Designing a helical minibinder for a tetratricopeptide repeat protein

A binder at this site must cover a chemically mixed, largely helical surface, where a tryptophan and a leucine lie among acidic and basic side chains. Burying nonpolar groups is favorable, but stripping water from neighboring charges is costly unless they find new partners. The target is a tetratricopeptide repeat protein from an uncultured Acetatifactor species, possibly one domain of it, and the binder has 91 residues. All structures and binding effects described here are inferred by computation, not observed.

Target sequence: MGKAVDWFQKAAQQGIVKAMYNLAVMYYNGDGMPTDMKAAYTWFEQAANRNHVKAQYKCAEMLYNGDVPKNREQARMWLQRVASQDADLELQWKARAILSRSEM

Starting binder: SIRQRIHELVAEIAEAPIRIFKDPGISAEEKKALKKLGKEYNGAMALLEKVQQEPGKGQPSEEKYRKIFEMLQKIKSRLEELEEAVRRESQ

In silico complex, binder last:
Amino acid sequence: MGKAVDWFQKAAQQGIVKAMYNLAVMYYNGDGMPTDMKAAYTWFEQAANRNHVKAQYKCAEMLYNGDVPKNREQARMWLQRVASQDADLELQWKARAILSRSEM
Amino acid sequence: SIRQRIHELVAEIAEAPIRIFKDPGISAEEKKALKKLGKEYNGAMALLEKVQQEPGKGQPSEEKYRKIFEMLQKIKSRLEELEEAVRRESQ
Repeated sequence: MGKAVDWFQKAAQQGIVKAMYNLAVMYYNGDGMPTDMKAAYTWFEQAANRNHVKAQYKCAEMLYNGDVPKNREQARMWLQRVASQDADLELQWKARAILSRSEM
Repeated sequence: SIRQRIHELVAEIAEAPIRIFKDPGISAEEKKALKKLGKEYNGAMALLEKVQQEPGKGQPSEEKYRKIFEMLQKIKSRLEELEEAVRRESQ
């Protein structure tokens, strides 16, 4: 419940993409709050829709791993967006590697 | 088959940069080369997807697959050169 969580929630609600990502990570890890994978995915998705590349990768990972109900098609769509963005070269190649395992 | 050879080649290409990124000494110039190769790879994969969705029958599809295979072989050759260069720099 701490005040740090409240600040991230307010910033995320105001559309600050980095705050959306950070809040999602807090829910994912249970940092300052109980772990909540559904809440984590919701905030990751908000950041991912605003082209936050690490959030896009995390959405794919959670859908692929079953942290939320698995959805292979949607996970692959997120990975394709990661691979096409010039924001994080290493994540681009990690996404390509995962996509290569099922692309055929 | 050419399609299976493409599948194997795609996997080799996509995994090689993961090994390269494990080297902490990778240069900005090497990262730029990886970025360029990534764009070329994306182009080859987009073309592959298009060919796979065609209601193709017979030899025209095989020729398109062969062209994609050649594109991927060039990318792989460049990645091998880059991996070798990174390895030498770390010694």

Binder residues discussed below have numbers under 50, and target residues have numbers over 75. Initially, the binder's first helix lies along target Trp93, Ala97 and Ser100, while its second meets Asp86, Leu89, Trp93 and Arg96. Each round mutates the best design so far and is compared with it.

1. The first round combines R3L, L34M and M45Y. Binder Arg3 and Met45 have no stable contacts, while Leu34 rests on target Leu89 and hydrogen-bonds through its backbone to Trp93. Owing to these mutations, the modelled complex weakens. Tyr45 bonds to the Leu99 backbone and Met34 meets Leu89 and Trp93, but the bond to Trp93 disappears and Ile18 leaves Trp93 and Lys94, losses that may outweigh the gain.

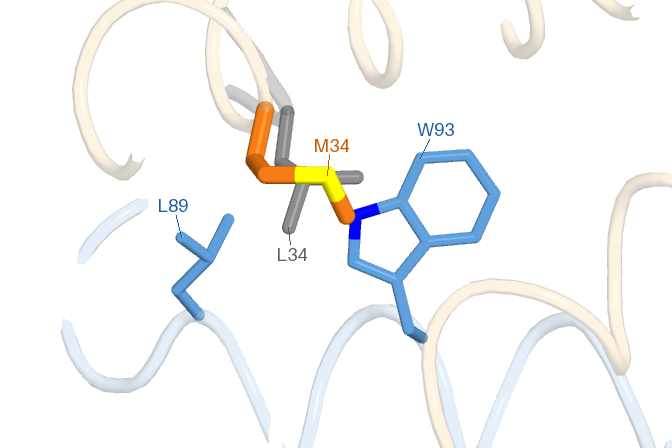
L34M beside target Leu89 and Trp93, with the old side chain gray, the new one orange and target residues blue. Each close-up shows one of several predicted models, with close polar atoms joined by dashes; the description keeps to bonds found in a majority of the models.

2. A11L, L34P and M45R replace an alanine grazing target Ser100, the leucine against Leu89 and Trp93, and a methionine without steady contacts. Predicted affinity worsens sharply, and no reliable binding arrangement emerges. Proline may disrupt the second helix, although the other mutations could also contribute.

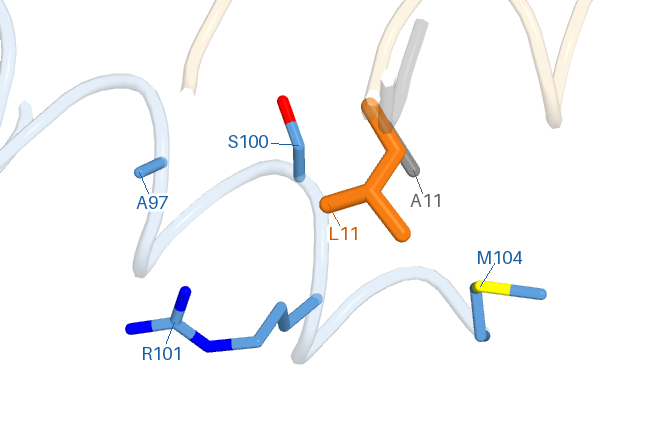
A11L with target Ala97, Ser100, Arg101 and Met104.

3. L48F changes a second-helix leucine that has no lasting target contact. The resulting binder is predicted to engage the target more tightly, and becomes the best design so far. Phe48 makes no lasting contact either, so the interface does not explain the gain; better packing within the binder is one possibility.

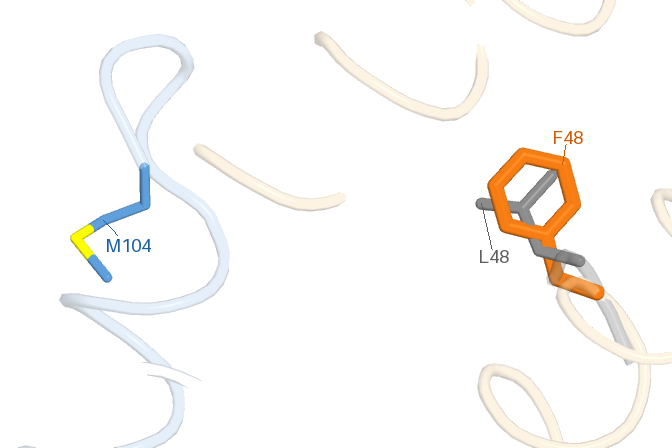
L48F with target Met104.

4. A11G, F21Y and K31E alter the alanine near target Ser100, the ring against Leu89, Glu90 and Trp93, and a lysine lying on Leu89. Owing to this combination, the predicted complex weakens greatly and its geometry becomes uncertain. Glycine may loosen the helix, and Glu31 brings negative charge toward an acidic region, but their effects cannot be separated from that of Tyr21.

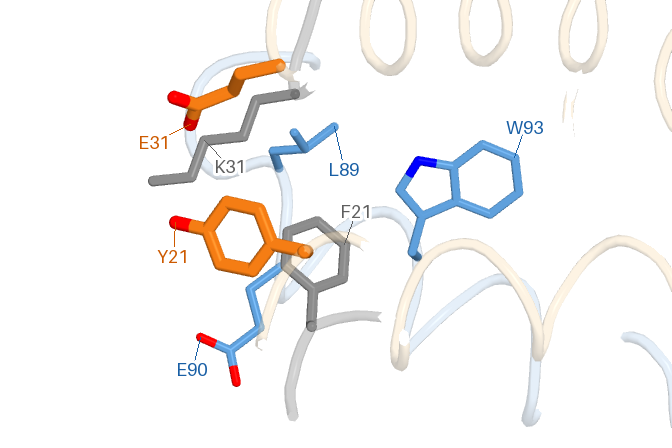
F21Y and K31E with target Leu89, Glu90 and Trp93.

5. E15M, F21Y and K39N replace a salt-bridge partner of target Arg101, the same phenylalanine, and a lysine just reaching Asp86. Computed affinity falls steeply. Met15 only brushes Ala97, Asn39 only brushes Arg96, and Tyr21 retains Glu90 alone. Lys35 gains Asp86, but Leu34 loses its bond to Trp93. Losing both a charge pair and nonpolar coverage plausibly explains the drop.

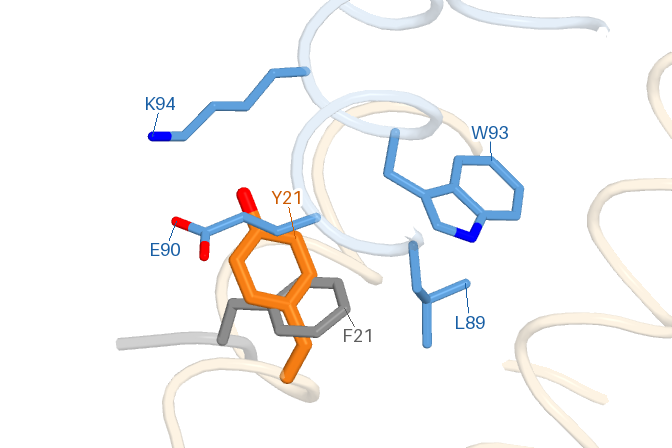
F21Y with target Leu89, Glu90, Trp93 and Lys94.

6. N42Q lengthens an asparagine that hydrogen-bonds to target Arg96 and the backbone of Ala83. This binder is expected to hold the target less tightly than the best design so far. Gln42 keeps Arg96 but loses Ala83, while Lys31 leaves Leu89 and Lys35 meets Asp86. The extra methylene probably prevents the amide from reaching both partners.

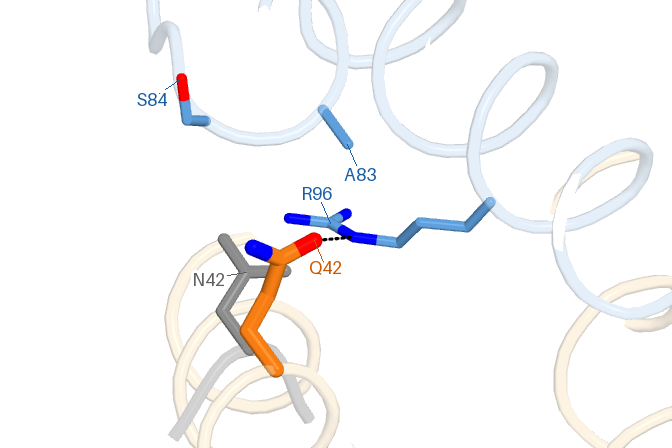
N42Q with target Ala83, Ser84 and Arg96.

7. I18V shortens an isoleucine touching target Trp93, Lys94 and Ala97. The modelled complex remains about as stable, and the mutation is not retained. Val18 keeps only Lys94, and Phe21 slips off Trp93, suggesting some slack in the packing here.

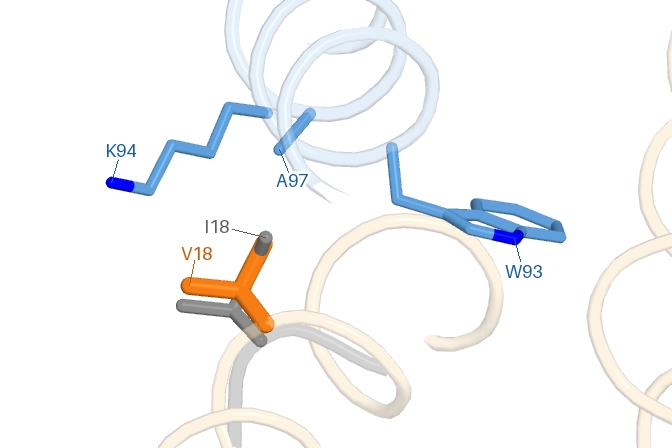
I18V with target Trp93, Lys94 and Ala97.

8. N42R puts arginine in place of the amide bridging target Ala83 and Arg96. Predicted affinity is much reduced. Both hydrogen bonds vanish and Arg42 sits close to the positive Arg96; Phe21 also loses Trp93, though Lys35 gains Asp86. Charge repulsion, added to the lost bonds, probably makes this costlier than glutamine.

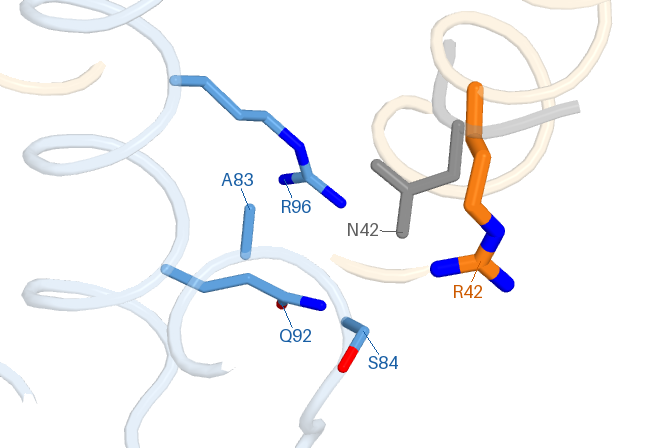
N42R with target Ala83, Ser84, Gln92 and Arg96.

9. V10P, F21L and K35R replace a valine against target Ser100, the ring over Leu89, Glu90 and Trp93, and a lysine salt-bridged to Asp86. The binder bearing them is predicted to bind more tightly, and all three are carried forward. Leu21 keeps Leu89 and Glu90, Pro10 and Arg35 make only light contacts, and Ala14 gains Trp93. The smaller leucine may let the helix settle against the tryptophan, but no mutation is isolated.

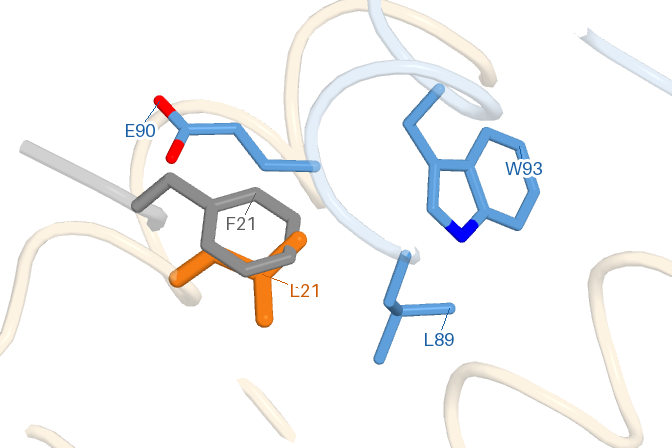
F21L with target Leu89, Glu90 and Trp93.

10. P17A, R35K and Y41F change a proline on target Trp93, an arginine skimming Asp86 and Leu89, and a tyrosine against Trp93 and Arg96. The computed complex holds much as before, so none is kept. Each replacement preserves its contacts, while Ile13 gains Trp93 and Leu34 loses Leu89. The tyrosine hydroxyl appears dispensable.

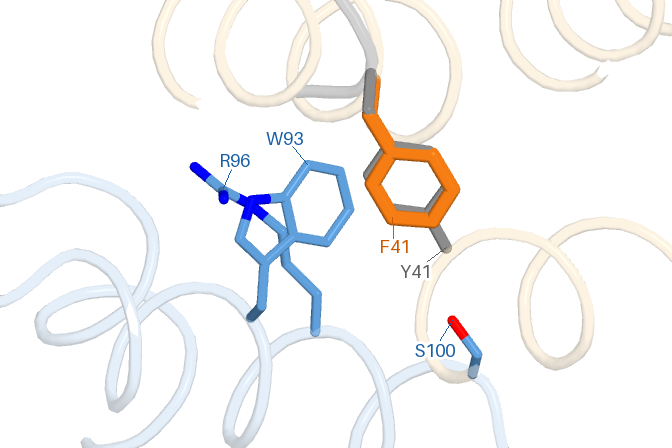
Y41F with target Trp93, Arg96 and Ser100.

11. K22Q removes the charge from a lysine at the fringe of target Glu90. Predicted affinity is maintained, and the lysine stays. Gln22 is equally peripheral, suggesting that the original charge contributes little.

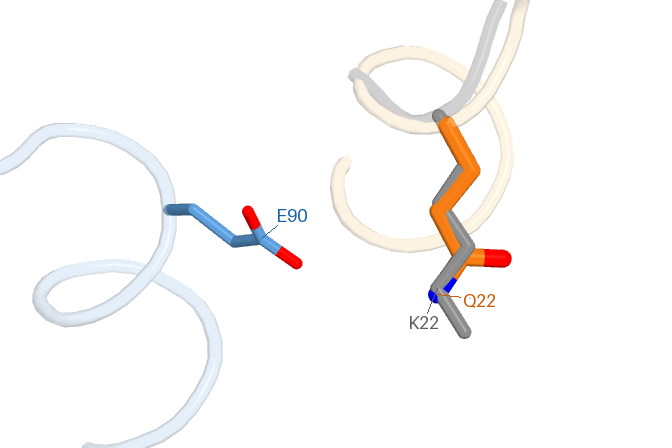
K22Q with target Glu90.

12. A11L, P17L and E49P replace the alanine near target Ser100, the proline on Trp93, and a glutamate lightly touching Arg76 and Gln80. This binder is predicted to engage far less tightly, and cannot be placed with confidence. The leucines may crowd the interface, or proline may distort the second helix. Every mutation of Ala11 has accompanied a large predicted loss, though never on its own.

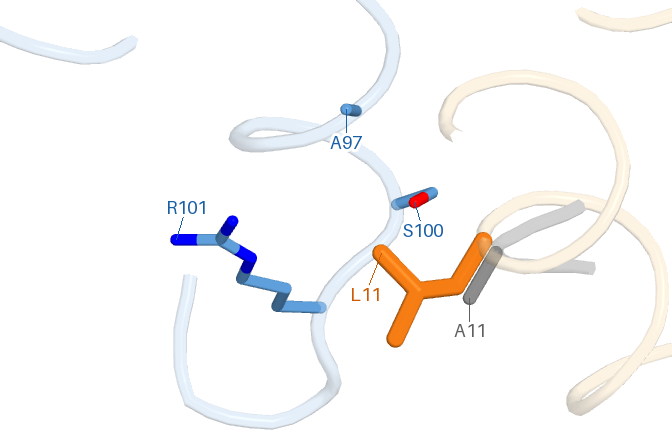
A11L, laid onto the earlier design's pose, with target Ala97, Ser100 and Arg101.

13. A14W enlarges an alanine nestled against target Trp93, Arg96 and Ala97. The modelled complex is about as strong as before, and Ala14 is kept. Trp14 lies on Ala97 and Ser100, while Lys31 and Leu34 leave Leu89 and Tyr41 leaves Trp93. The ring seems to exchange contacts without net benefit.

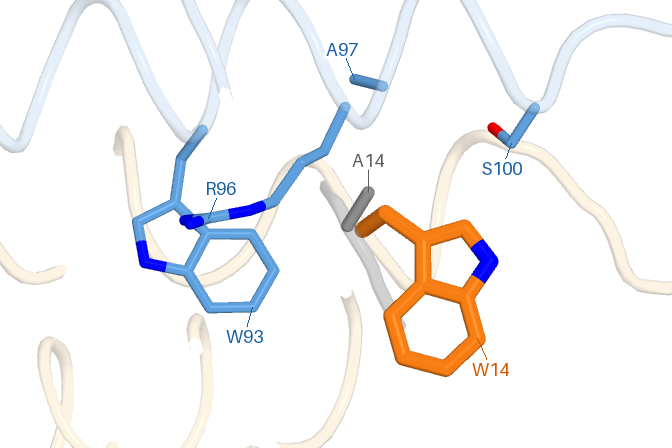
A14W with target Trp93, Arg96, Ala97 and Ser100.

14. P10Y, Y41E and N42R alter the proline near target Ser100, the ring against Trp93 and Arg96, and the asparagine bonded to Ala83 and Arg96. Expected affinity drops severely, leaving no dependable model of the complex. N42R was already very costly alone, and exchanging an aromatic ring for a carboxylate beside Trp93 may compound the damage.

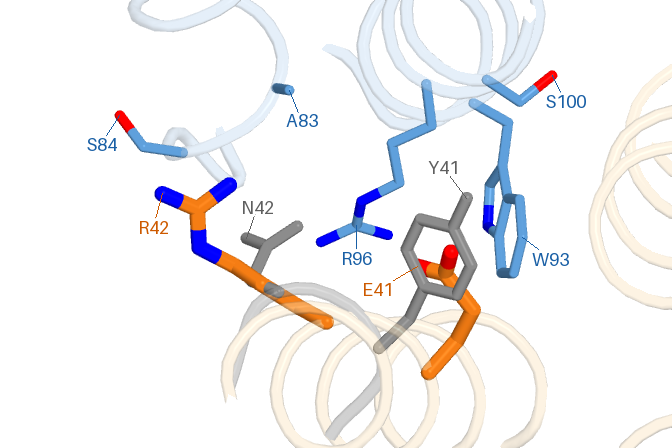
N42R and Y41E with target Ala83, Ser84, Trp93 and Arg96.

15. P10A, A14P and I18V change residues that respectively graze target Ser100, touch Trp93, Arg96 and Ala97, and cover Trp93 and Lys94. The variant is predicted to bind about as tightly as the best design so far, and is set aside. These contacts all persist and Ile13 gains Trp93, so compact nonpolar side chains appear fairly interchangeable here.

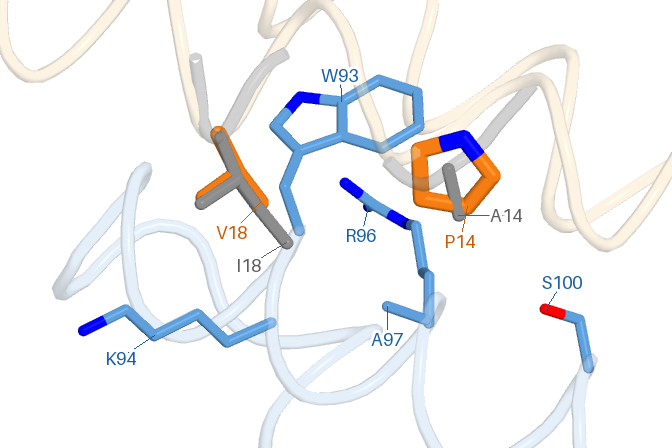
A14P and I18V with target Trp93, Lys94, Arg96, Ala97 and Ser100.

16. I18V returns alone, now in the design containing Leu21, where Ile18 meets target Trp93 and Lys94. The computed complex is essentially as stable, and isoleucine remains. Val18 reaches both partners, again suggesting that the additional carbon is unnecessary.

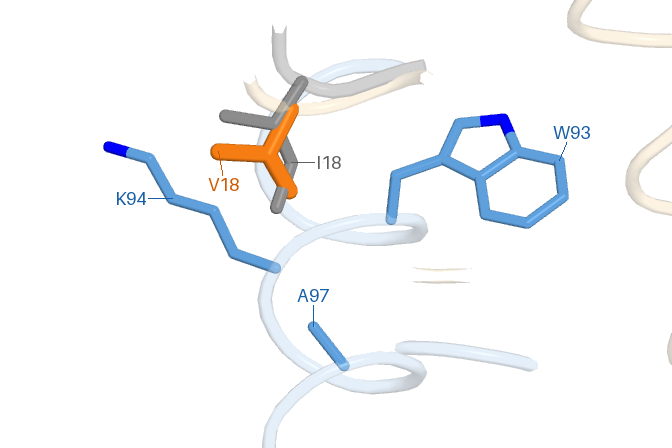
I18V with target Trp93, Lys94 and Ala97.

17. P10A, P17A and K22R replace the prolines near target Ser100 and on Trp93, and the lysine just touching Glu90. Predicted affinity improves, and all three are adopted. Arg22 forms a salt bridge with Glu90 despite the nearby positive Lys94, and the alanines keep the prolines' contacts. His7 now bonds to the Ser100 backbone and touches Ser102, and Ile13 gains Trp93, although Leu34 loses Leu89 and Trp93. The new charge pair and a more regular helix may both contribute. Each alanine has appeared in a neutral round, but arginine is never tested alone.

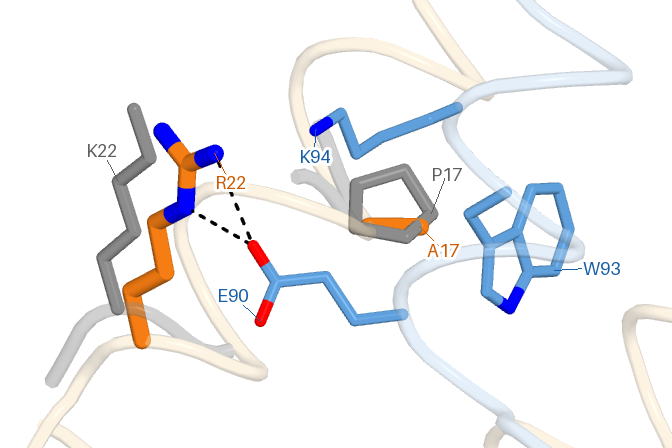
K22R and P17A with target Glu90, Trp93 and Lys94.

18. H7N, R22T and R35E replace the histidine engaging target Ser100 and Ser102, the arginine paired with Glu90, and the arginine now against Asp86 and Leu89. This binder is expected to engage less tightly. Asn7 and Thr22 only skim Ser100 and Glu90, Glu35 retains just Leu89, and Lys31 leaves Leu89. The lost hydrogen bond and poorer charge matching are likely causes.

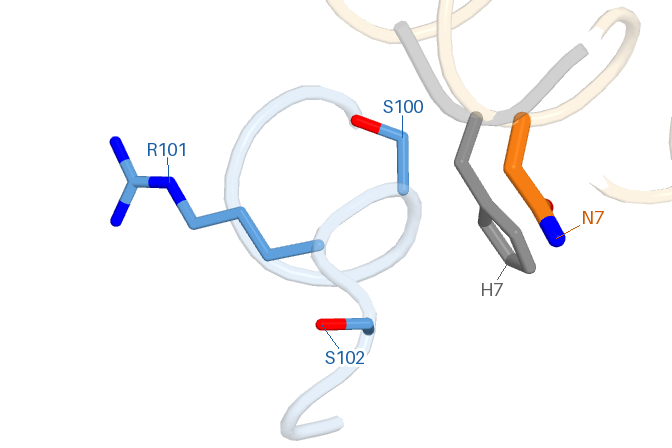
H7N with target Ser100, Arg101 and Ser102.

19. A14Y, G38Y and Y41V change the alanine against target Trp93, Arg96 and Ala97, a glycine grazing Trp93 and Arg96, and the tyrosine covering those two residues. Owing to these mutations, the predicted complex weakens. Tyr38 contacts Leu89 and Trp93 and hydrogen-bonds to Arg96 and the backbones of Ala83 and Gln92, while Tyr14 adds Ser100. However, Val41 loses Arg96, His7 disengages, and Arg22 no longer lies against Glu90. Added central bulk may displace the edges of the interface.

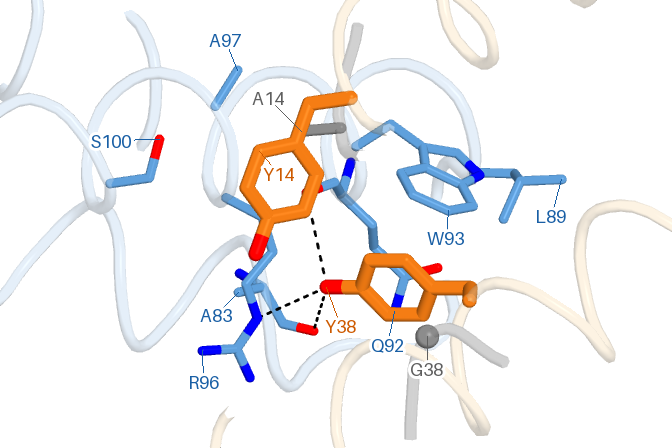
G38Y and A14Y with target Ala83, Leu89, Gln92, Trp93, Arg96 and Ala97.

The best design overall comes from round 17 and differs from the start by V10A, P17A, F21L, K22R, K35R and L48F. It is predicted to bind far better than the starting binder, with a confidently modelled interface.

Final binder: SIRQRIHELAAEIAEAAIRILRDPGISAEEKKALRKLGKEYNGAMALFEKVQQEPGKGQPSEEKYRKIFEMLQKIKSRLEELEEAVRRESQ

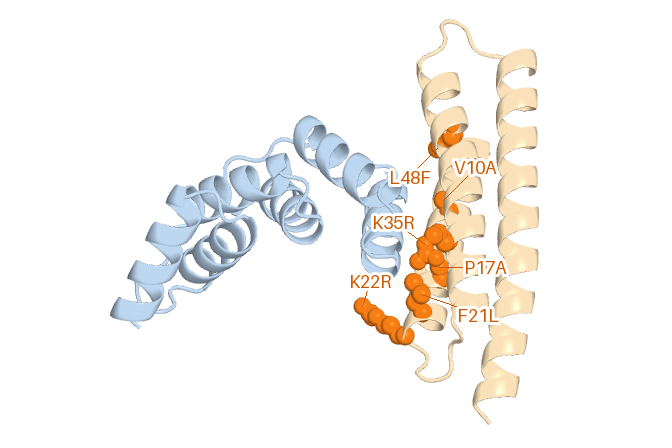
The whole final complex, with the target pale blue, the binder pale orange and side chains that differ from the start as orange spheres.

The predictions favor a close nonpolar fit around target Trp93, supplied by binder Ile13, Ala14, Ala17, Ile18 and Tyr41, with Leu21 covering neighboring Leu89. Compact side chains suffice at positions 14, 17 and 18, and either aromatic ring tested appears adequate at 41. The clearest polar preference is for Asn42, which bridges target Ala83 and Arg96. Around this center, the favored design offers Arg22 to Glu90, Arg35 and Lys39 to Asp86, Glu49 to Arg76 and Gln80, and His7 to Ser100. Phe48 also helps, without an evident contact.

The predictions argue against lengthening residue 42, and especially against a positive charge there beside target Arg96. More tentatively, since these mutations come only in combinations, they disfavor replacing Ala11, tyrosine at 21, acidic residues at 31, 35 or 41, proline in the second helix, and crowding positions 14 and 38 with large rings.